Nanobody design against DotD from Paracidovorax wautersii

Target, DotD protein: MSDEQAVPATARIDIDYVGPVENATRLLSRRLGWDFNVAGKKRSEVIVSLRHEQQDSVTILRDIGTQCGQRCDVHVEVVEGGKSSVALSYRD

Starting nanobody, numbered sequentially along the chain: QVQLVESGGGLVQPGGSLRLSCAASGIIFELGIMGWYRQAPGKQRELVARSYDEDTTDYADSVKGRFTISRDNDKSTVYLQMNSLKPEDTAVYYCNIFGFLPDSNRIRGSWGQGTQVTVSS

Structure prediction before any mutation:
Amino acid sequence: MSDEQAVPATARIDIDYVGPVENATRLLSRRLGWDFNVAGKKRSEVIVSLRHEQQDSVTILRDIGTQCGQRCDVHVEVVEGGKSSVALSYRD
Amino acid sequence: QVQLVESGGGLVQPGGSLRLSCAASGIIFELGIMGWYRQAPGKQRELVARSYDEDTTDYADSVKGRFTISRDNDKSTVYLQMNSLKPEDTAVYYCNIFGFLPDSNRIRGSWGQGTQVTVSS
């Protein structure tokens, strides 16, 4: 995977999206050049509604985690000088 | 601006095959999440297949083993190979891409106009 299109976590993002949580978490992780993992069994799509202007990716990921509620968790691990990651975990 | 041009639909007999294509422009295609959805008359639009990246895909149970999504980053095109077609596969098929615009950190989802697939008995 090429990192030449990766942006820093502080980059400002505009997003207007209603749809599956996995699309949003995966796209943001790829843009950051971070590792992305999915765990747990998805029973149905978890829908999130994201409307941000000039917002950093970590704040957007936290919003996604909040909207997951009891249906999923979004874990963000930021590693300075190393490989940061996002994990999306579906709950039964 | 994001543009999606679908092609490859048509009329086919049960058991036949079709390959849908969706050429995208105005988006960073290789970072995008792409999918095919379908809508039959009187039904809601449903996911058929989704490509998260070159290694990760997701399929509706009703099409597993028969349909294959693939992407060609050099041509900015996503495909849906549909084999063993059944009358219940009759629908308008829409491609969707969700990704970043080339010259900004703006994230957009976009839909194609749809292509009709008819599987006639």

All structures and binding effects described here came from computational prediction, and none was measured.

Introducing I33T+R106N gave much looser predicted binding than the starting sequence, which remained the parent. Binder Ile33 in CDR1 had rested against Asn23 and Leu27 on a target helix, and Arg106 in CDR3 against target Asp14. The mutant could not be placed reliably on the target. Losing hydrophobic surface or a positive charge beside an aspartate could each have been responsible.

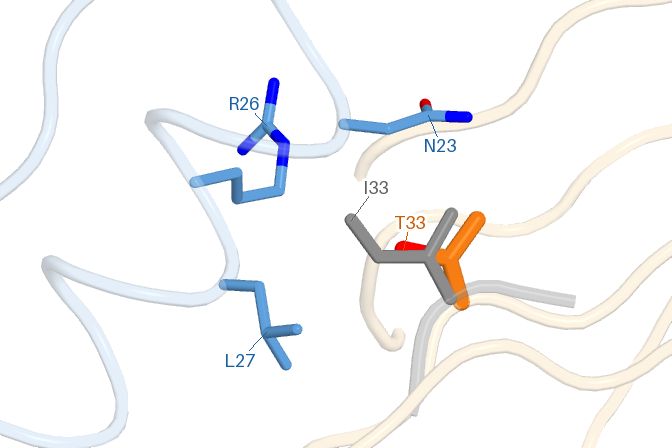
I33T near target Asn23, Arg26 and Leu27, with the old side chain gray, the new one orange and target residues blue. Dashes in these pictures mark polar contacts in a single prediction; some don't hold up in repeat predictions, and the text doesn't count them.

The complex bearing E30R+F98L was predicted to be far tighter, and this candidate became the parent sequence. In CDR1, binder Glu30 had only grazed target Gln5 and Arg30, whereas arginine formed a salt bridge with target Glu4. In CDR3, Leu98 kept the phenylalanine's contacts with target Tyr17, Asn23 and Leu27 and added Ala24. Charge pairing and a better fit against the helix were both plausible contributors, but their shares could not be separated.

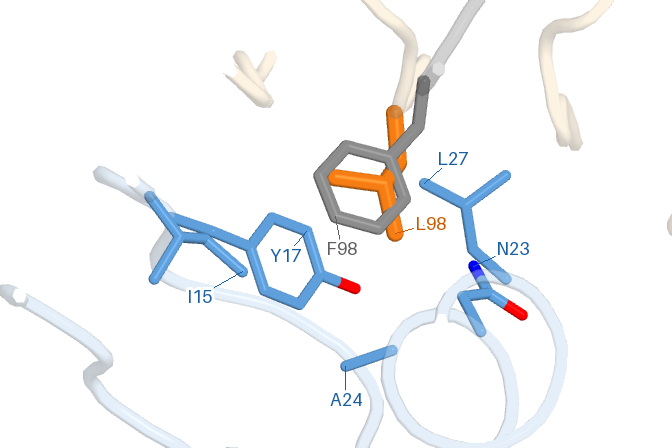
F98L with target Ile15, Tyr17, Asn23, Ala24 and Leu27.

The D53E variant, set against the new parent, was an equivalent binder in the prediction and was not kept. Asp53 in CDR2 had scarcely reached target Arg30, while the longer glutamate lay against it and formed a salt bridge. Such a pair may gain little when water competes for both charges.

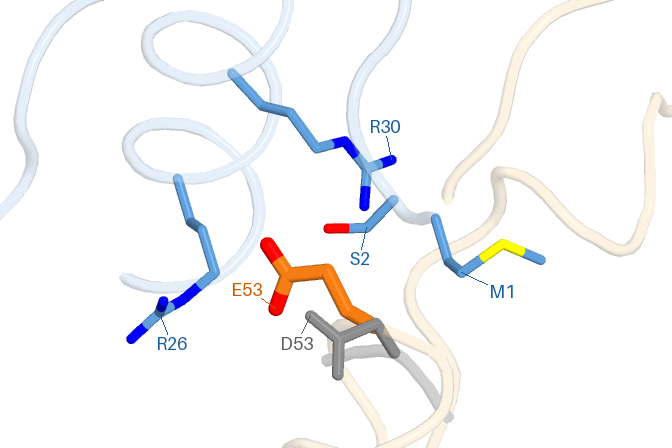
D53E with target Met1, Ser2, Arg26 and Arg30.

With S104A+N105D in CDR3, predicted binding held steady, and the parent stayed. Ala104 preserved the serine's backbone hydrogen bond to target Arg31. Asp105 kept the backbone pairing with target Asp14 and turned the asparagine's hydrogen bond to Arg31 into a salt bridge. The unchanged backbone bonds may explain the tolerance.

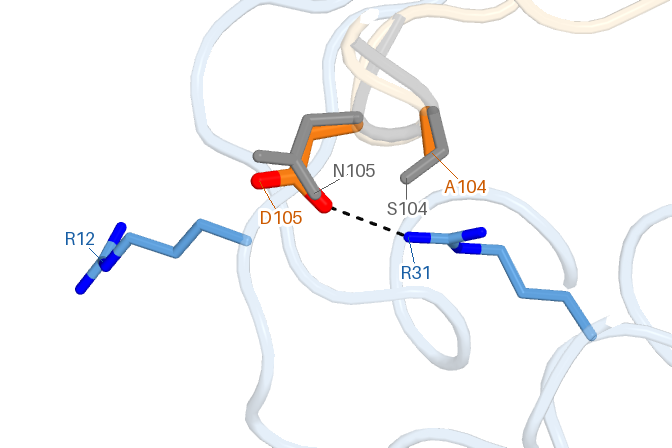
S104A+N105D with target Arg12 and Arg31.

The complex carrying L31I in CDR1 was modelled as looser than the parent's, so the mutation was dropped. Isoleucine retained the backbone hydrogen bond to target Arg30 and added contact with Asp3, but binder Ser104 and Gly109 lost backbone bonds to target Arg31 and Asp16. Branching close to the backbone may have altered how the loops sat.

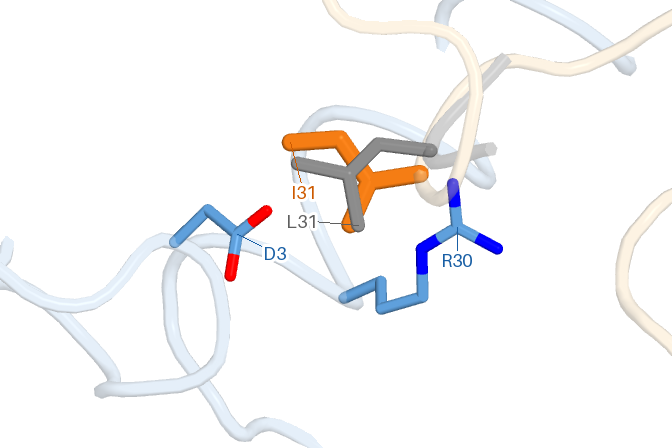
L31I with target Asp3 and Arg30.

The G32S variant was expected to bind as well as the parent and was not adopted. Gly32 in CDR1 had only brushed target Arg30, and serine made no lasting contact, so there appeared to be little at stake here.

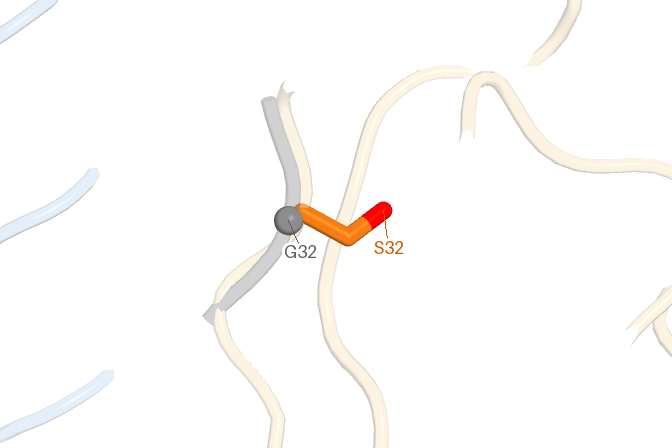
G32S, with no target residue near enough to be drawn.

Adding I33R+D55F loosened predicted binding greatly, and both mutations were discarded. Binder Ile33 had lain against target Asn23, Arg26 and Leu27; arginine gave up that packing and brought a positive charge close to target Arg30. Binder Arg50 and Tyr52 also lost hydrogen bonds. Position 55 in CDR2 had no stable contact with either side chain, making Arg33 the likelier cause, although it was not tested alone.

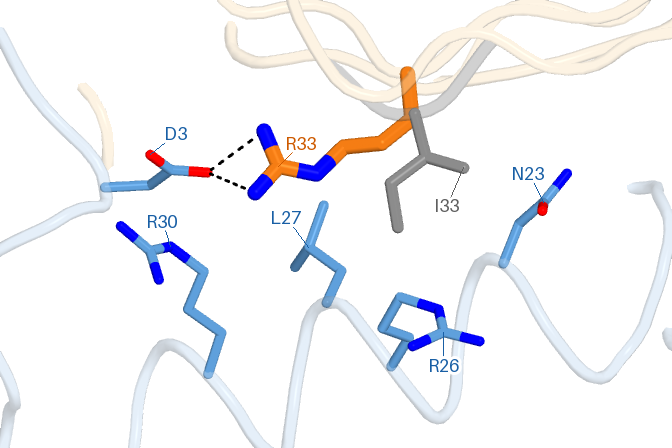
I33R with target Asp3, Asn23, Arg26, Leu27 and Arg30.

The complex with D53F+L98F was computed to be far looser, leaving the parent in place. Phe53 spread over target Arg26, Leu27 and Arg30, where aspartate had hardly made contact, and Phe98 touched the same residues as leucine. However, binder Leu31, Ile33 and Tyr37 lost contacts with target Arg30, Arg26 and Pro20, respectively. Either ring, or both, may have crowded the helix and displaced neighbouring residues.

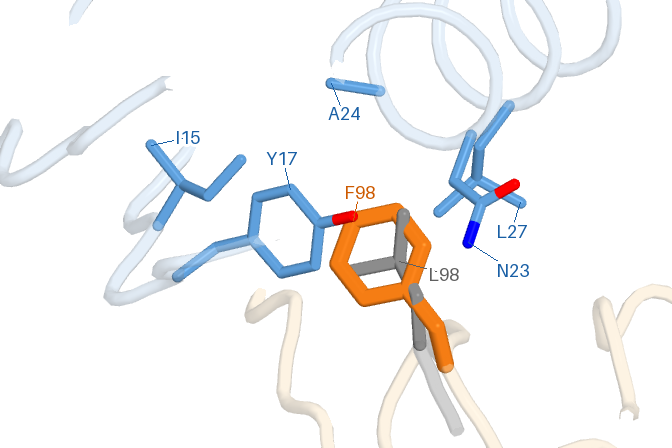
L98F with target Ile15, Tyr17, Asn23, Ala24 and Leu27.

The N96F variant matched the parent in predicted strength and was set aside. Asn96, at the base of CDR3, had skimmed target Tyr17, Pro20 and Asn23, and phenylalanine found no consistent partner. New CDR1 contacts with target Asp3, Glu4 and Arg30 may have offset losses at Pro20, Arg26 and Arg31.

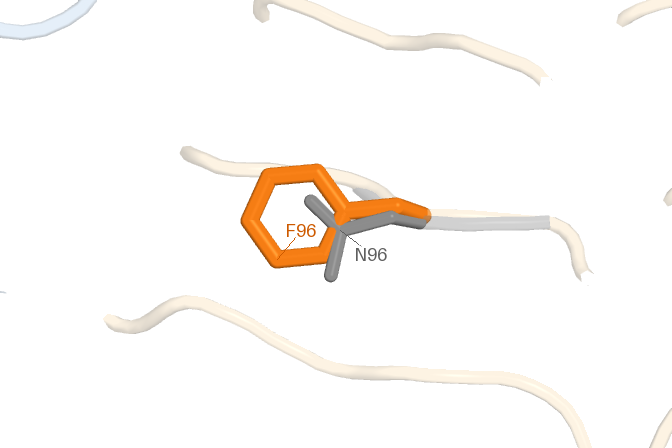
N96F, with the old binder laid onto the new pose and no target residue near enough to be drawn.

On introducing L98Y, predicted binding became much looser, and leucine was retained. Leucine had fitted against target Tyr17, Asn23, Ala24 and Leu27, but tyrosine kept only Tyr17. The binder shifted, and its Arg50 and Tyr52 lost hydrogen bonds to target Asn23 and Glu22. The site seemed unable to accommodate a large ring tipped with a hydroxyl.

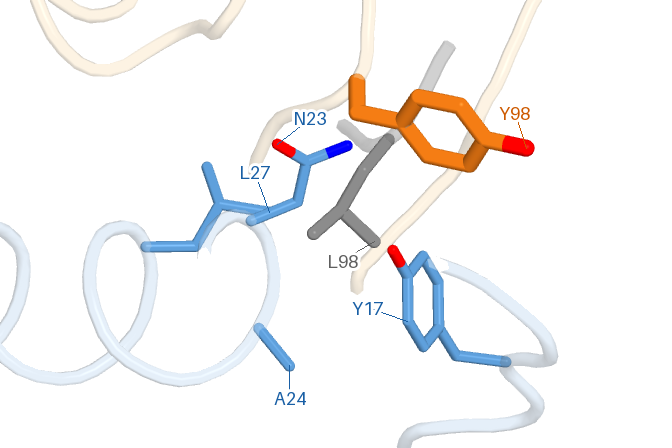
L98Y with target Tyr17, Asn23, Ala24 and Leu27.

The complex bearing G109N was predicted to be tighter, and the mutation joined E30R+F98L in the parent sequence. Gly109 in CDR3 had made a backbone hydrogen bond with target Asp16; asparagine instead lay against Tyr17 on the target strand. A side chain covering that ring may have been worth more than the bond, though contacts also changed elsewhere, with binder Ile28 reaching target Asp3 and Tyr37 leaving Pro20.

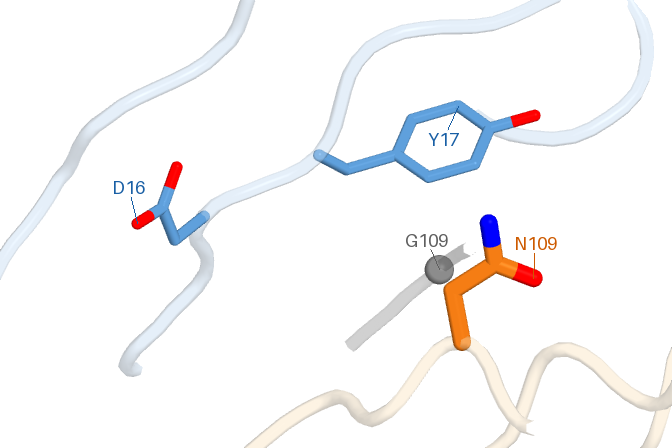
G109N with target Asp16 and Tyr17.

The F100T variant was a weaker predicted binder than this updated parent and was rejected. Phe100 in CDR3 had spanned target Ile13, Leu27 and Arg31, linking strand and helix, while threonine only grazed Arg31. The small polar side chain probably left this largely hydrophobic patch uncovered.

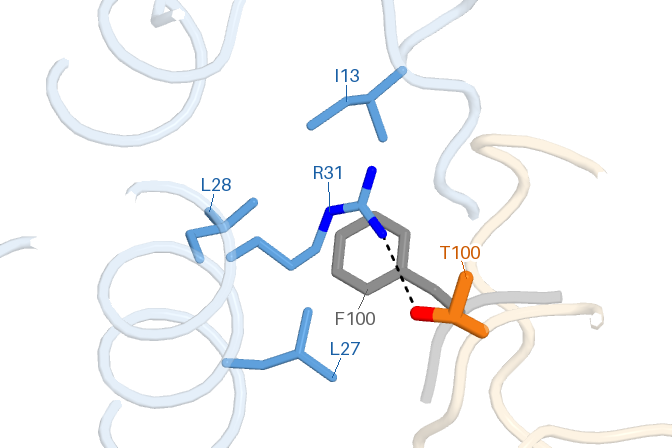
F100T with target Ile13, Leu27, Leu28 and Arg31.

Introducing G99L in CDR3 gave looser modelled binding, so glycine stayed. Both residues made only marginal contact with target Leu27. Binder Tyr37 gained contacts with target Pro20 and Asn23 while Ile28 lost Asp3, but these exchanges did not clearly explain the decline.

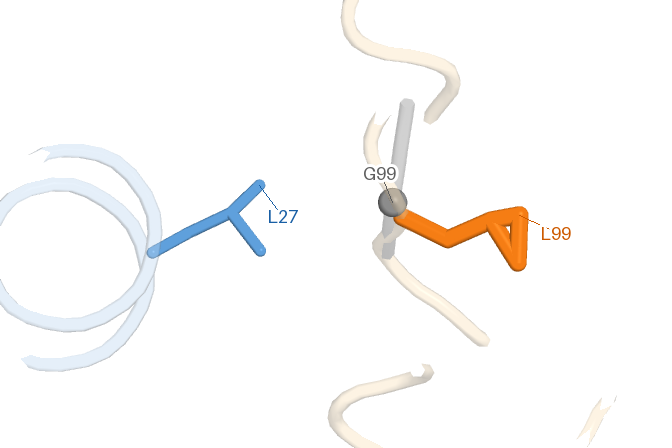
G99L with target Leu27.

The complex with L98S was expected to be looser than the parent's, and this candidate was also dropped. Serine scarcely reached target Tyr17, Asn23 and Leu27, all of which leucine had packed against, and binder Ile107 lost its contact with Leu27. Together with the tyrosine result, this suggested a site suited to a medium-sized hydrophobic side chain.

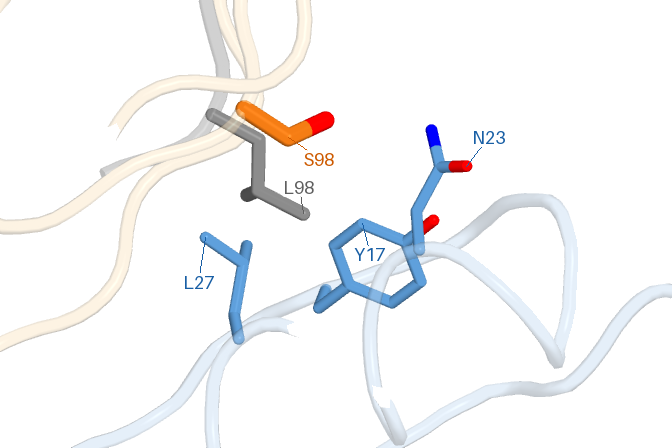
L98S with target Tyr17, Asn23 and Leu27.

The Y52L+G99R variant was computed to bind about as strongly as the parent and was not carried forward. In CDR2, Leu52 kept the tyrosine's contact with target Arg26 and its backbone hydrogen bond to Arg30, but lost Glu22. Arg99, like glycine, only brushed target Leu27. Position 99 could therefore hold a large side chain, at least alongside Leu52, and size alone did not explain G99L.

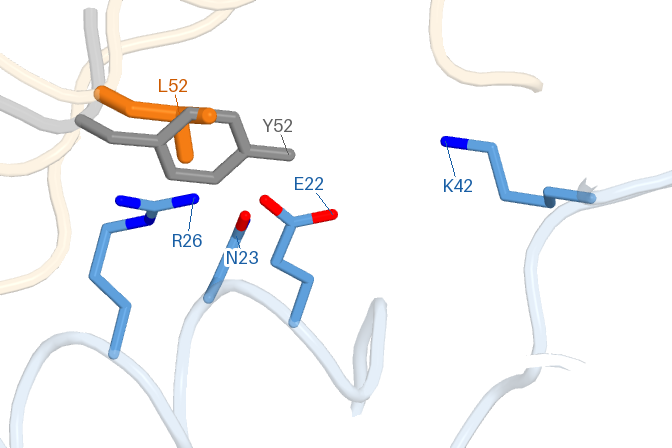
Y52L with target Glu22, Asn23, Arg26 and Lys42.

With R50S+N105W, predicted binding loosened sharply, and the parent was unchanged. Arg50 in CDR2 had formed a salt bridge with target Glu45, despite lying near Lys42, and serine made no lasting contact. Trp105 lay against target Val7, Ala11 and Ile13 but lacked the asparagine's hydrogen bonds to the backbone of Arg12 and Asp14. Binder Arg106 also lost its salt bridge with Asp14. The added hydrophobic contact apparently could not replace these polar links, though neither mutation was isolated.

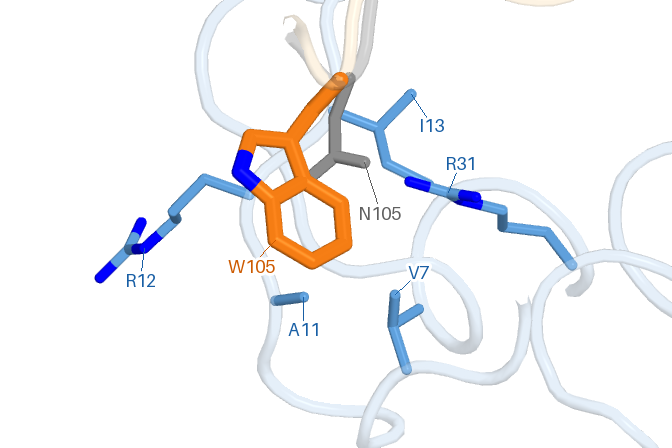
N105W with target Val7, Ala11, Arg12, Ile13 and Arg31.

The complex carrying T56Y+N109R was modelled as looser, and neither mutation was kept. In CDR2, Thr56 had hardly reached target Arg26, whereas tyrosine lay against it and hydrogen-bonded to Glu22. Arg109 only skimmed target Tyr17 and Asn23, giving up the asparagine's packing on Tyr17. Binder Tyr52 lost Glu22, and Arg50 lost its salt bridge with Glu45. These losses seemingly outweighed the new contacts, and either mutation could have been responsible.

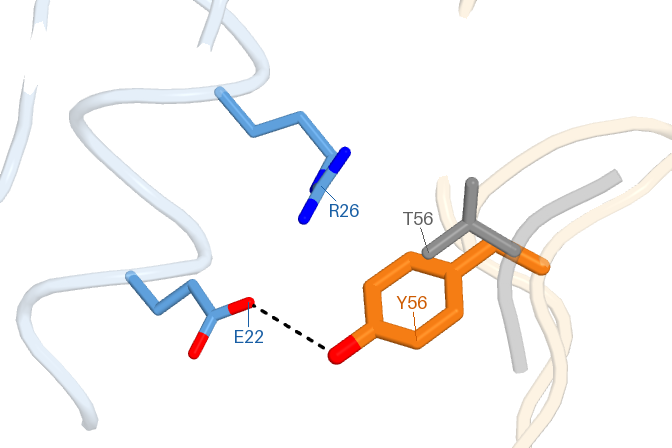
T56Y with target Glu22 and Arg26.

The best design carried E30R+F98L+G109N. It was predicted to bind far more strongly than the starting nanobody, with a confidently modelled interface.

Its sequence was: QVQLVESGGGLVQPGGSLRLSCAASGIIFRLGIMGWYRQAPGKQRELVARSYDEDTTDYADSVKGRFTISRDNDKSTVYLQMNSLKPEDTAVYYCNILGFLPDSNRIRNSWGQGTQVTVSS

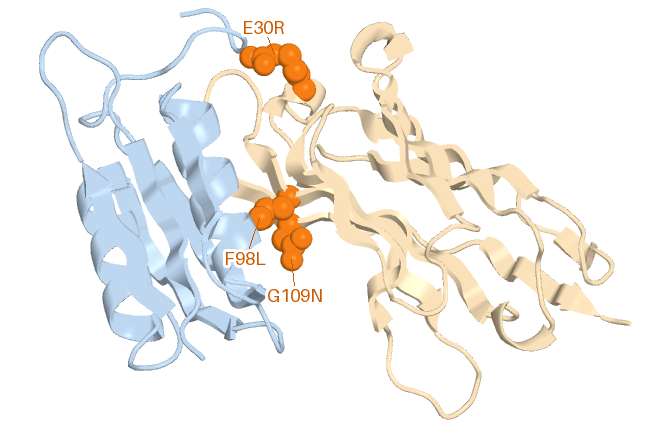
The whole final complex, with the target pale blue, the binder pale orange and side chains that differ from the start as orange spheres.

Overall, the predictions favored hydrophobic cover of target Leu27 and its neighbours, supplied by binder Ile33, Leu98, Phe100 and Ile107. The clearest preferences were leucine over serine or tyrosine at 98, phenylalanine over threonine at 100, and asparagine over glycine at 109, against target Tyr17. Along the target strand, binder residues 105 and 107 paired with the backbone of Asp14, a bond that asparagine or aspartate at 105 preserved. The best design also matched binder Arg30, Arg50, Asp58 and Arg106 with target Glu4, Glu45, Lys42 and Asp14, respectively, although none of these salt bridges was tested alone.

The predictions argued against isoleucine at 31 and leucine at 99 and, on the weaker evidence of paired mutations, against polar or charged residues at 33, phenylalanine at 53 and 98 together, and tryptophan at 105 combined with loss of Arg50. Extra salt bridges to target Arg30 or Arg31 brought no predicted gain, and new contacts appeared to offer little when they displaced established ones.